The target was the glycine cleavage system H protein from Pancrustacea.

Target sequence: MAFKYSDKHEWVKLEGNVGTIGITHYAQDALGDVVFAQLPDVGTVIGSQDECGALESVKAASELFSPVSGKVVEKNSAVEESPGLINQSCYDKGWLFKLELADASELEKLMDEKTYEDFCKTDAH

Starting nanobody, numbered sequentially rather than by an antibody scheme: QVQLQESGGGLVQAGGSLRLSCTTSGFTSSIYTVSWFRQAPGEEREFVGAIIASSGITYYADSVKGRFTISRDNAKNTFYLQMNSLKTEDTAVYYCAATPRRSRGSRSPVRPYYWGQGTQVTVSS

This is the structural model for those sequences.
Amino acid sequence: MAFKYSDKHEWVKLEGNVGTIGITHYAQDALGDVVFAQLPDVGTVIGSQDECGALESVKAASELFSPVSGKVVEKNSAVEESPGLINQSCYDKGWLFKLELADASELEKLMDEKTYEDFCKTDAH
Amino acid sequence: QVQLQESGGGLVQAGGSLRLSCTTSGFTSSIYTVSWFRQAPGEEREFVGAIIASSGITYYADSVKGRFTISRDNAKNTFYLQMNSLKTEDTAVYYCAATPRRSRGSRSPVRPYYWGQGTQVTVSS
């Protein structure tokens, strides 16, 4: 499945009914070297656009939101142990958490890659 | 204008305790996080811990877990770093930093910190 993107700079990759969540290259680049990540615990029920964690660098902080509703089935403990993995591999090894989706139709409201790239070009910092 | 002012630093014997204060003023929107950082001479600035102001959830670097506690006094817009069981390696300039909540409509993936001037903590053996 192709990645879908939120206006909070998160991506979703769906495999079956499980969505993997991370932040985009654009977001990790703006954030800088991540020194701390707080990810949602397994079993947490999260609604679409709910604040569910935080990422910290030496220059900035970012709220972590979920682009889709669901129950957390996995979190990436490697990222909590070594947050720089987000910078090194934000689309692969630096994934954040996985949800069992409550409503797969919510993916229809998210951006495809081209729409997201256009969204980033109009960004006012 | 946004201002953060640390106080409470000083000289303390190893094993002792010290409480730092961070007084905030000038925020027109609610504060999202208050974070503590420290920097020893010749070293990079290090994340110590943070509090999410609305929920009171705190998180800490491994080097200080169990020894340091962050709390808030809502009535006075003051945040505290309680440092117990201090070690000589805790010697550093301590900074508080805060971010406001993201304004509605902002597309930015991050919130830059507003910084205090720092307060020196020296732990003698």
């Amino acid at each position: 499945m192709a990645f879908k993107y939120s206006d909070k700079h998160e991506w979703v990759k769906l495999e079956g009914n499980v969505g993997t969540i991370g932040i985009t290259h654009y977001a990790q680049d703006a954030l800088g070297d991540v020194v701390f990540a707080q990810l949602p615990d397994v079993g947490t029920v999260i609604g679409s656009q709910d604040e569910c964690g935080a990422l910290e660098s030496v220059k900035a902080a970012s709220e972590l939101f979920s682009p889709v509703s669901g129950k957390v089935v996995e979190k990436n403990s490697a990222v909590e142990e070594s947050p720089g993995l987000i910078n090194q591999s934000c689309y692969d090894k630096g994934w954040l958490f996985k949800l069992e989706l409550a409503d797969a139709s919510e993916l229809e409201k998210l951006m495809d890659e081209k729409t997201y790239e256009d969204f980033c070009k109009t960004d006012a910092h | 204008q946004v201002q953060l002012q640390e106080s409470g630093g000083g000289l303390v014997q190893a094993g002792g305790s010290l409480r730092l204060s961070c007084t905030t003023s000038g925020f027109t929107s609610s504060i999202y996080t208050v974070s503590w950082f420290r920097q020893a001479p010749g070293e990079e600035r290090e994340f110590v811990g943070a509090i999410i102001a609305s929920s009171g959830i705190t998180y800490y670097a491994d080097s200080v877990k169990g020894r340091f506690t962050i709390s808030r006094d809502n009535a006075k817009n003051t945040f505290y770093l309680q440092m117990n069981s201090l070690k000589t390696e805790d010697t550093a300039v301590y900074y508080c930093a805060a971010t406001p909540r993201r304004s509605r409509g902002s597309r930015s993936p991050v919130r830059p910190y507003y910084w205090g001037q720092g307060t020196q903590v020296t732990v003698s053996s």

All structures and effects on binding described here were predicted by computation, and none was measured.

Trial 1 applied I52R+R101H to the starting nanobody. Ile52, in CDR2, had no stable contact with the target, while Arg101, in CDR3, formed a salt bridge with target Glu51. The design ranked better and became the template, the running best on which further edits were made. His101 gave up the salt bridge, but Arg52 paired with both Glu51 and Glu56 of the target, and binder Tyr59 moved its hydrogen bond from target Glu56 to Glu51. Placing a positive charge within reach of two carboxylates may have helped, although neither edit was tested alone.

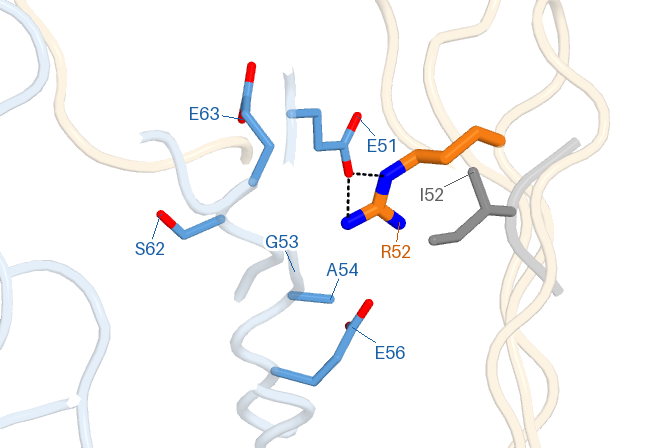
I52R is shown with target Glu51, Glu56 and Glu63, with the old side chain in gray, the new one in orange and target residues in blue. The close-ups each come from a single predicted structure, whose polar contacts are dashed; only those that persist from model to model count as bonds in the text.

Trial 2 made Y32S in CDR1, where the tyrosine hydrogen-bonded to target Glu51 and lay against Glu63. The modelled interface deteriorated sharply, and the template was kept. Ser32 formed a hydrogen bond to target Glu63 but no longer reached Glu51, and binder Arg52 lost its salt bridge to target Glu56. Serine retains a hydroxyl, so the likely deficit was the ring, which supplies both reach and a broad contact surface.

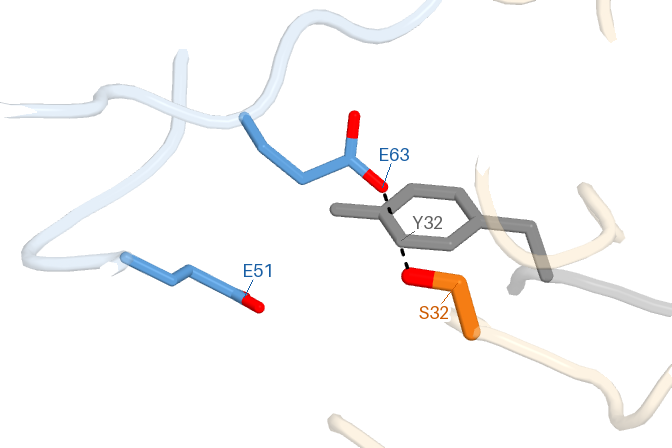
Y32S is shown beside target Glu51 and Glu63.

Trial 3 combined Y59H+P109M. Tyr59, in CDR2, touched target Phe36, Gln38, Gly53 and Ala54 and hydrogen-bonded to Glu51. Pro109, in CDR3, sat among target His9, Tyr26, Ala27 and Ala30, with a backbone hydrogen bond to Ser62. The pair ranked far worse and was dropped. His59 retained only target Phe36, and Met109 lost target Tyr26 and Ser62. A smaller ring at one site and a flexible chain replacing rigid proline at the other could each have loosened the fit.

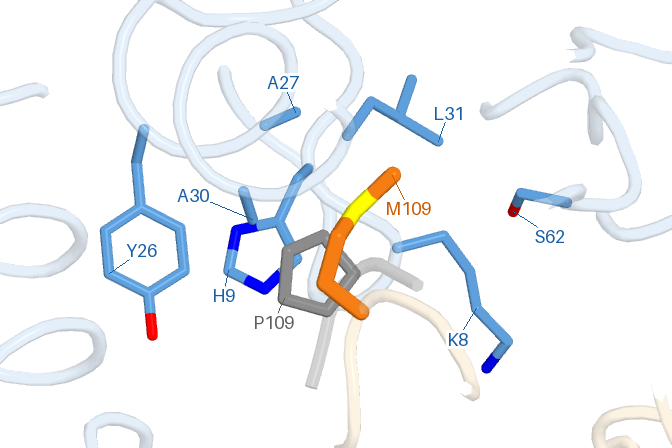
P109M is shown among target His9, Tyr26, Ala27, Ala30 and Ser62.

Trial 4 introduced T33K in CDR1, where threonine only grazed target Ala61. The modelled interface improved, and Lys33 joined the template. It formed a salt bridge with target Glu56, taking over that partner from binder Arg52, which stayed paired with target Glu51. Binder Tyr59 also returned its hydrogen bond to target Glu56. The gain probably came from turning a nearly idle position into a charged contact, so that each of the two glutamates had its own positive partner.

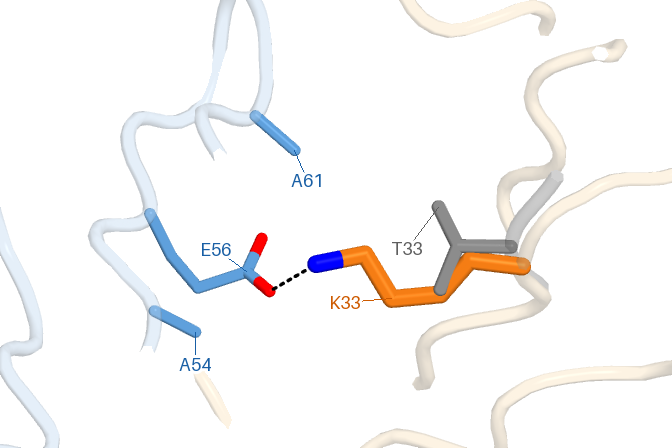
T33K is shown with target Ala54, Glu56 and Ala61.

Trial 5 tried S29F+P112F. Ser29, in CDR1, had no lasting target contact, and Pro112, in CDR3, just brushed target Lys59 and Ala60. The design ranked about the same, so neither edit was adopted. Phe29 found no partner, while Phe112 made fuller contact with target Lys59 and Ala60. That added contact was either worth little or offset by the other edit.

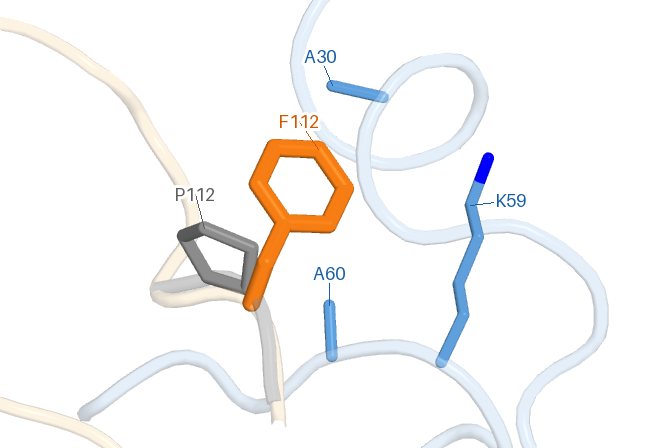
P112F is shown near target Ala30, Lys59 and Ala60.

Trial 6 tested T99V+P112F. Thr99, in CDR3, made no consistent target contact, and Pro112 still lay at the fringe of target Lys59 and Ala60. This combination ranked better, and both edits entered the template. Phe112 again rested against those two residues, Val99 lightly touched target Ala61, and binder Tyr113 gained contact with target Lys59. More nonpolar surface plausibly suited the two alanines and the hydrocarbon stem of the lysine. Comparison with trial 5 hinted at a role for Val99, but that trial also carried S29F, so the credit could not be cleanly divided.

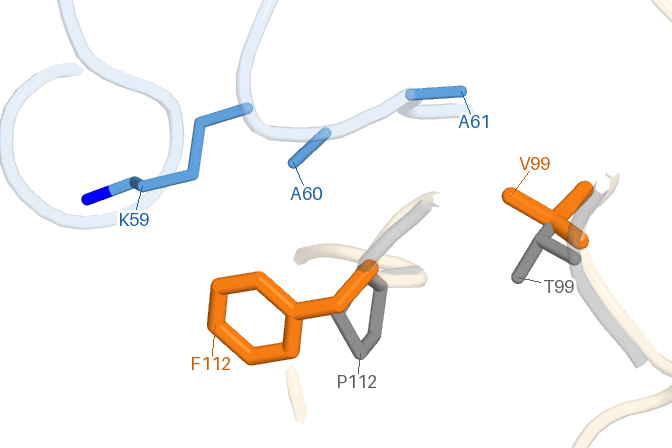
T99V+P112F is shown with target Lys59, Ala60 and Ala61.

Trial 7 made Y59L+S108R. Binder Tyr59 now lay against target Phe36, Gln38 and Ala54 and hydrogen-bonded to Glu56, while Ser108, in CDR3, skimmed target His9 and Asp123. The modelled interface deteriorated, and the template stood. Leu59 kept target Phe36 and Gln38 but lost Ala54 and the hydrogen bond, and Arg108 gained a backbone hydrogen bond to target Asp123. Leucine may have served only the nonpolar part of this mixed patch, though a cost from the arginine could not be excluded.

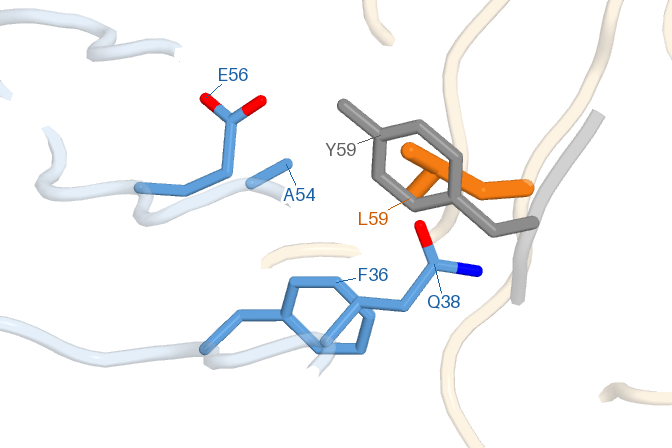
Y59L is shown with target Phe36, Gln38, Ala54 and Glu56.

Trial 8 examined Y113H in CDR3. The tyrosine hydrogen-bonded to target Glu56, lay along Lys59, Ala60 and Ala61, and shared a backbone-to-backbone hydrogen bond with Lys59. The ranking was essentially unchanged, and Tyr113 stayed. His113 preserved both bonds and added others to the backbone of target Ser57, Val58 and Ala60, while losing contact with Ala61. Another polar aromatic ring apparently could do the same job, and the extra hydrogen bonds brought no net advantage.

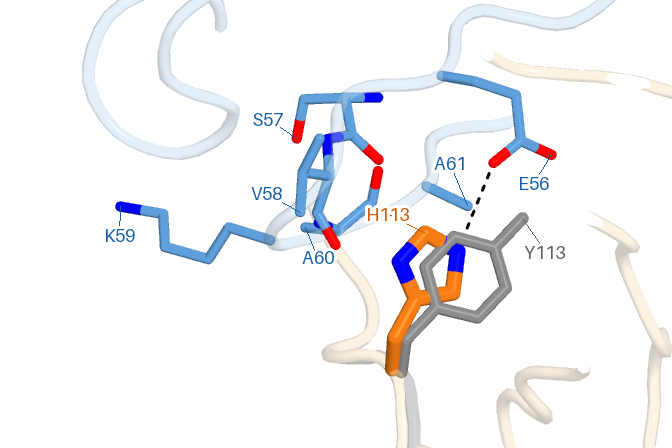
Y113H is shown along the target stretch from Glu56 to Ala61.

Trial 9 paired Y32N+V110F. Binder Tyr32 engaged target Glu51 and Glu63, and Val110, in CDR3, occupied a nonpolar patch formed by target Ala30, Leu31 and Ala60. The result ranked far worse and was discarded. Asn32 lost target Glu51 and scarcely reached Glu63, whereas Phe110 touched the same residues as valine had. Loss of the tyrosine could have been enough, judging by trial 2, so the effect of the bulkier Phe110 remained uncertain.

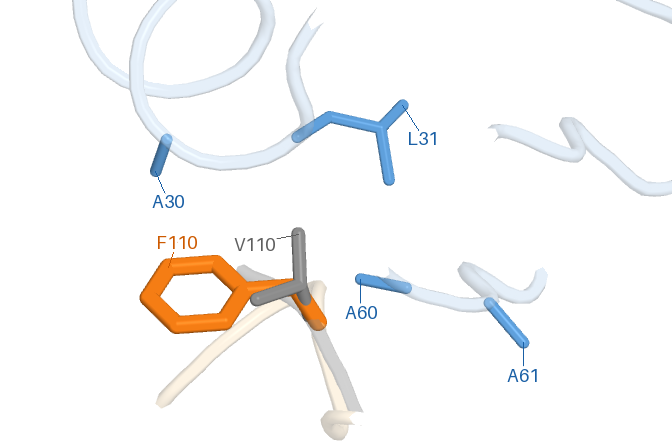
V110F is shown against target Ala30, Leu31, Ala60 and Ala61.

Trial 10 introduced S108A+F112E. Binder Ser108 made marginal contact with target His9 and Asp123, and binder Phe112 covered target Lys59 and Ala60. The design ranked worse and was not kept. Ala108 had the same faint contacts as serine, but Glu112 largely lost the ring's contacts and formed no salt bridge with target Lys59. This suggested that the lysine was more useful here as a surface than as a charge, although the alanine may have shared the blame.

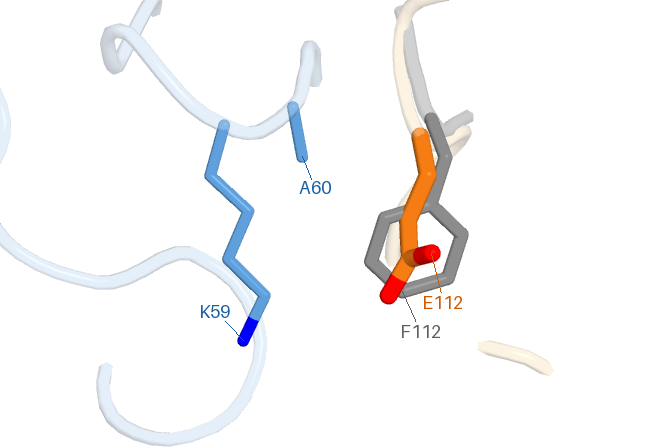
F112E is shown beside target Lys59 and Ala60.

Trial 11 made R107S in CDR3. The arginine leaned on target Phe119 and Asp123, hydrogen-bonded to Thr122 and made a backbone hydrogen bond to His9. The modelled interface held about level, and the template kept Arg107. Ser107 retained the bond to target His9 and the contact with Phe119, and hydrogen-bonded to Asp123 in place of Thr122. The long, charged side chain thus seemed dispensable, perhaps because the backbone did much of the work.

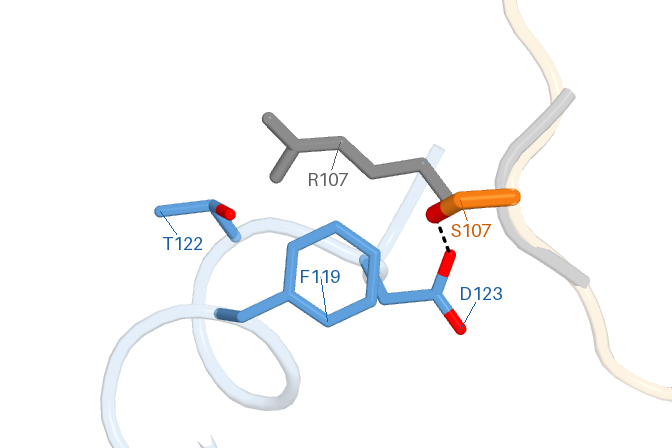
R107S is shown with target Phe119, Thr122 and Asp123.

Trial 12 changed two CDR3 residues with R102W+R111L. Both arginines formed salt bridges with target Glu63, and Arg111 also shared a backbone hydrogen bond with target Ala61. The modelled interface deteriorated severely, and both edits were rejected. Trp102 settled against target Phe65, and Leu111 kept only the backbone bond. Binder Lys33 and Arg52 picked up salt bridges to target Glu63, while binder Pro109 lost target Tyr26 and Ala27. Removing both charges probably disturbed the seating of CDR3 in a way the replacement bridges could not repair.

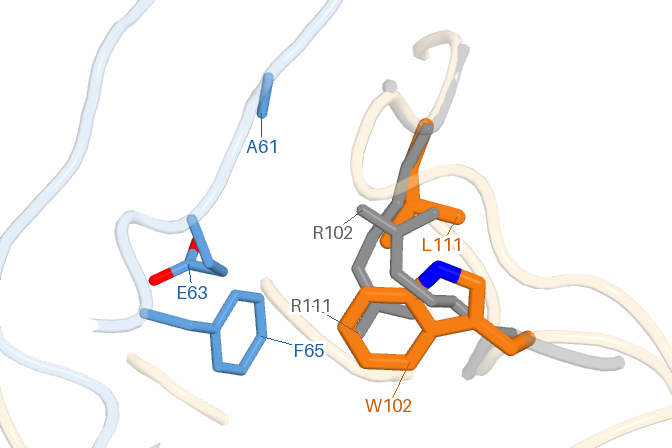
R102W+R111L is shown with target Ala61, Glu63 and Phe65.

Trial 13 tested Y32E, again replacing the binder ring that hydrogen-bonded to target Glu51 and rested on Glu63. It ranked worse, leaving the template unchanged. Glu32 placed a negative charge close to target Glu63, and binder Arg111 lost some of its contact with that residue. Repulsion may have contributed, but neutral serine had caused a large drop on an earlier template, so the missing tyrosine was the likelier common cause.

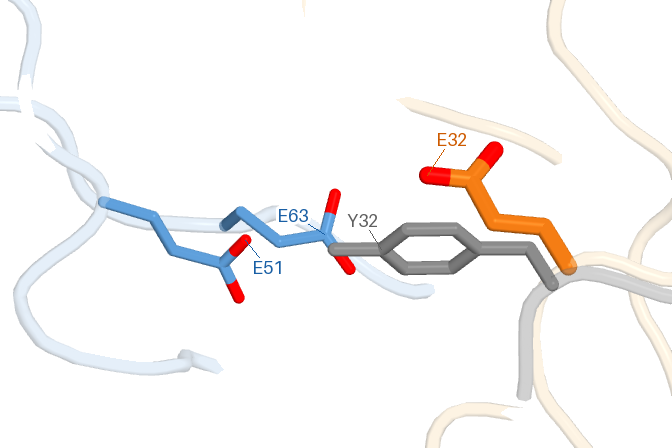
Y32E is shown beside target Glu51 and Glu63.

Trial 14 tried Y113I, at the binder tyrosine that ran along target Lys59 to Ala61 and hydrogen-bonded to Glu56 and the Lys59 backbone. The design ranked far worse and was set aside. Ile113 touched only target Ala60, and both hydrogen bonds disappeared. Taken with the tolerated histidine, this suggested a need for a flat ring able to donate a hydrogen bond. It also showed that a side-chain edit can cost a backbone interaction.

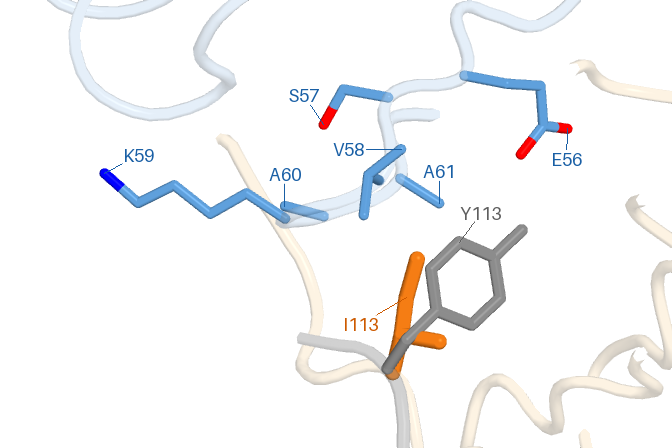
Y113I is shown along the target stretch from Glu56 to Ala61.

Trial 15 made R111G on its own. The binder arginine lay against target Glu63, formed a salt bridge with it and bonded to the backbone of Ala61. The modelled interface deteriorated greatly, so Arg111 remained. Gly111 preserved the backbone bond but lost target Glu63, with no other contacts changing. This pointed to the arginine's pairing with the glutamate as important, although glycine's flexibility may have added to the cost.

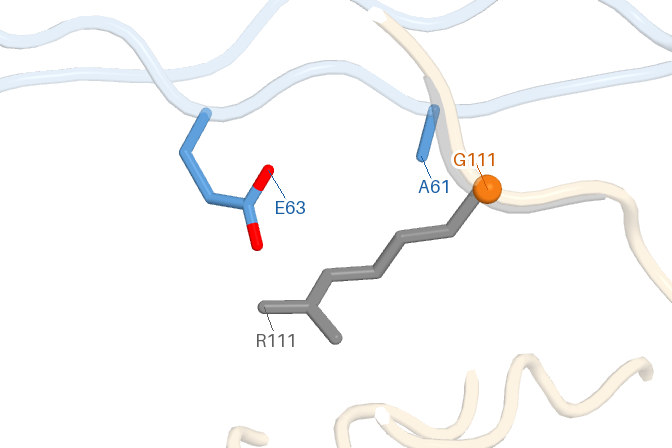
R111G is shown with target Ala61 and Glu63.

Trial 16 introduced S108N, where the binder serine had only glancing contact with target His9 and Asp123. It ranked far worse and was not carried forward. Asn108 brushed target Asp123 and His125, and binder Arg111 lost some contact with target Glu63. These small changes did not explain so large a drop. The result did warn that the edits at this position in trials 7 and 10 might not have been harmless.

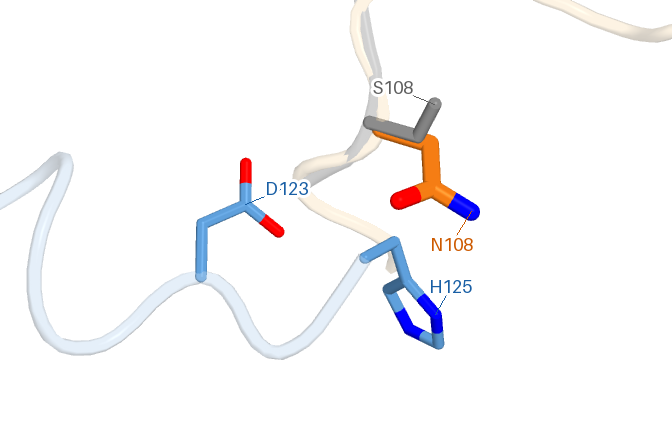
S108N is shown near target Asp123 and His125.

Trial 17 combined K33H+R111I. Binder Lys33 formed a salt bridge with target Glu56, while binder Arg111 paired with target Glu63 and bonded to the Ala61 backbone. The modelled interface deteriorated steeply, and the template was retained. His33 met target Glu56 with a hydrogen bond in place of the salt bridge, and Ile111 kept only the backbone bond. As with leucine and glycine, losing the arginine's hold on target Glu63 was a likely cause, and the histidine's share was unresolved.

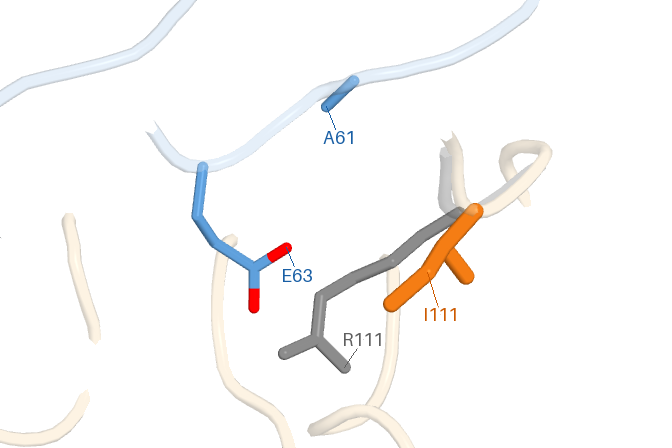
R111I is shown with target Ala61 and Glu63.

The best design overall was the template from trial 6, carrying T33K+I52R+T99V+R101H+P112F. It ranked far better than the starting nanobody, and its interface was predicted with confidence.

Final sequence: QVQLQESGGGLVQAGGSLRLSCTTSGFTSSIYKVSWFRQAPGEEREFVGAIRASSGITYYADSVKGRFTISRDNAKNTFYLQMNSLKTEDTAVYYCAAVPHRSRGSRSPVRFYYWGQGTQVTVSS

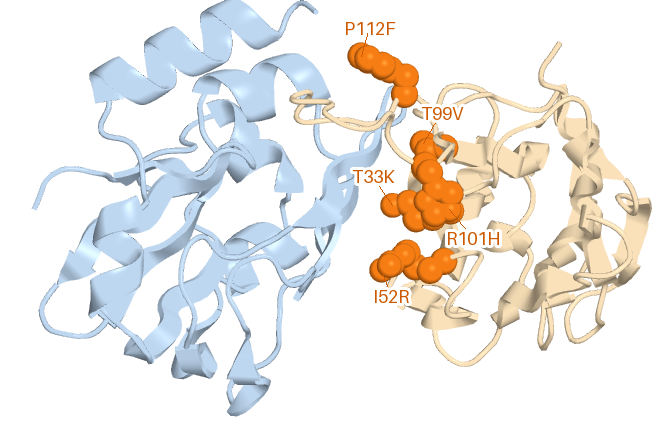
The final complex is shown with the target in pale blue, the binder in pale orange and the side chains that differ from the start as orange spheres.

Against this target, the predictions favored a binder that gave each of three glutamates a positive partner: binder Arg52 for target Glu51, binder Lys33 for target Glu56, and binder Arg111 and Arg102 for target Glu63. Of these, Lys33 and Arg111 had the direct support of single edits. The predictions also favored hydrogen-bonding rings around those charges, with tyrosine at binder position 32, tyrosine or histidine at 113 and, less certainly, tyrosine at 59.

The favored nonpolar contacts, inferred only from combined edits, came from CDR3. Pro109 sat against target His9, Tyr26 and Ala27, Val110 against target Ala30 and Leu31, and Phe112 and Val99 beside target Lys59 to Ala61. Binder position 107 accepted serine as well as arginine, whereas 108 was best left as serine despite its sparse contacts. The changes to avoid, by these predictions, were removing the binder's ring at 32, replacing Arg111 with an uncharged residue, placing isoleucine at 113 or asparagine at 108, and introducing a negative charge at 32 or, probably, at 112.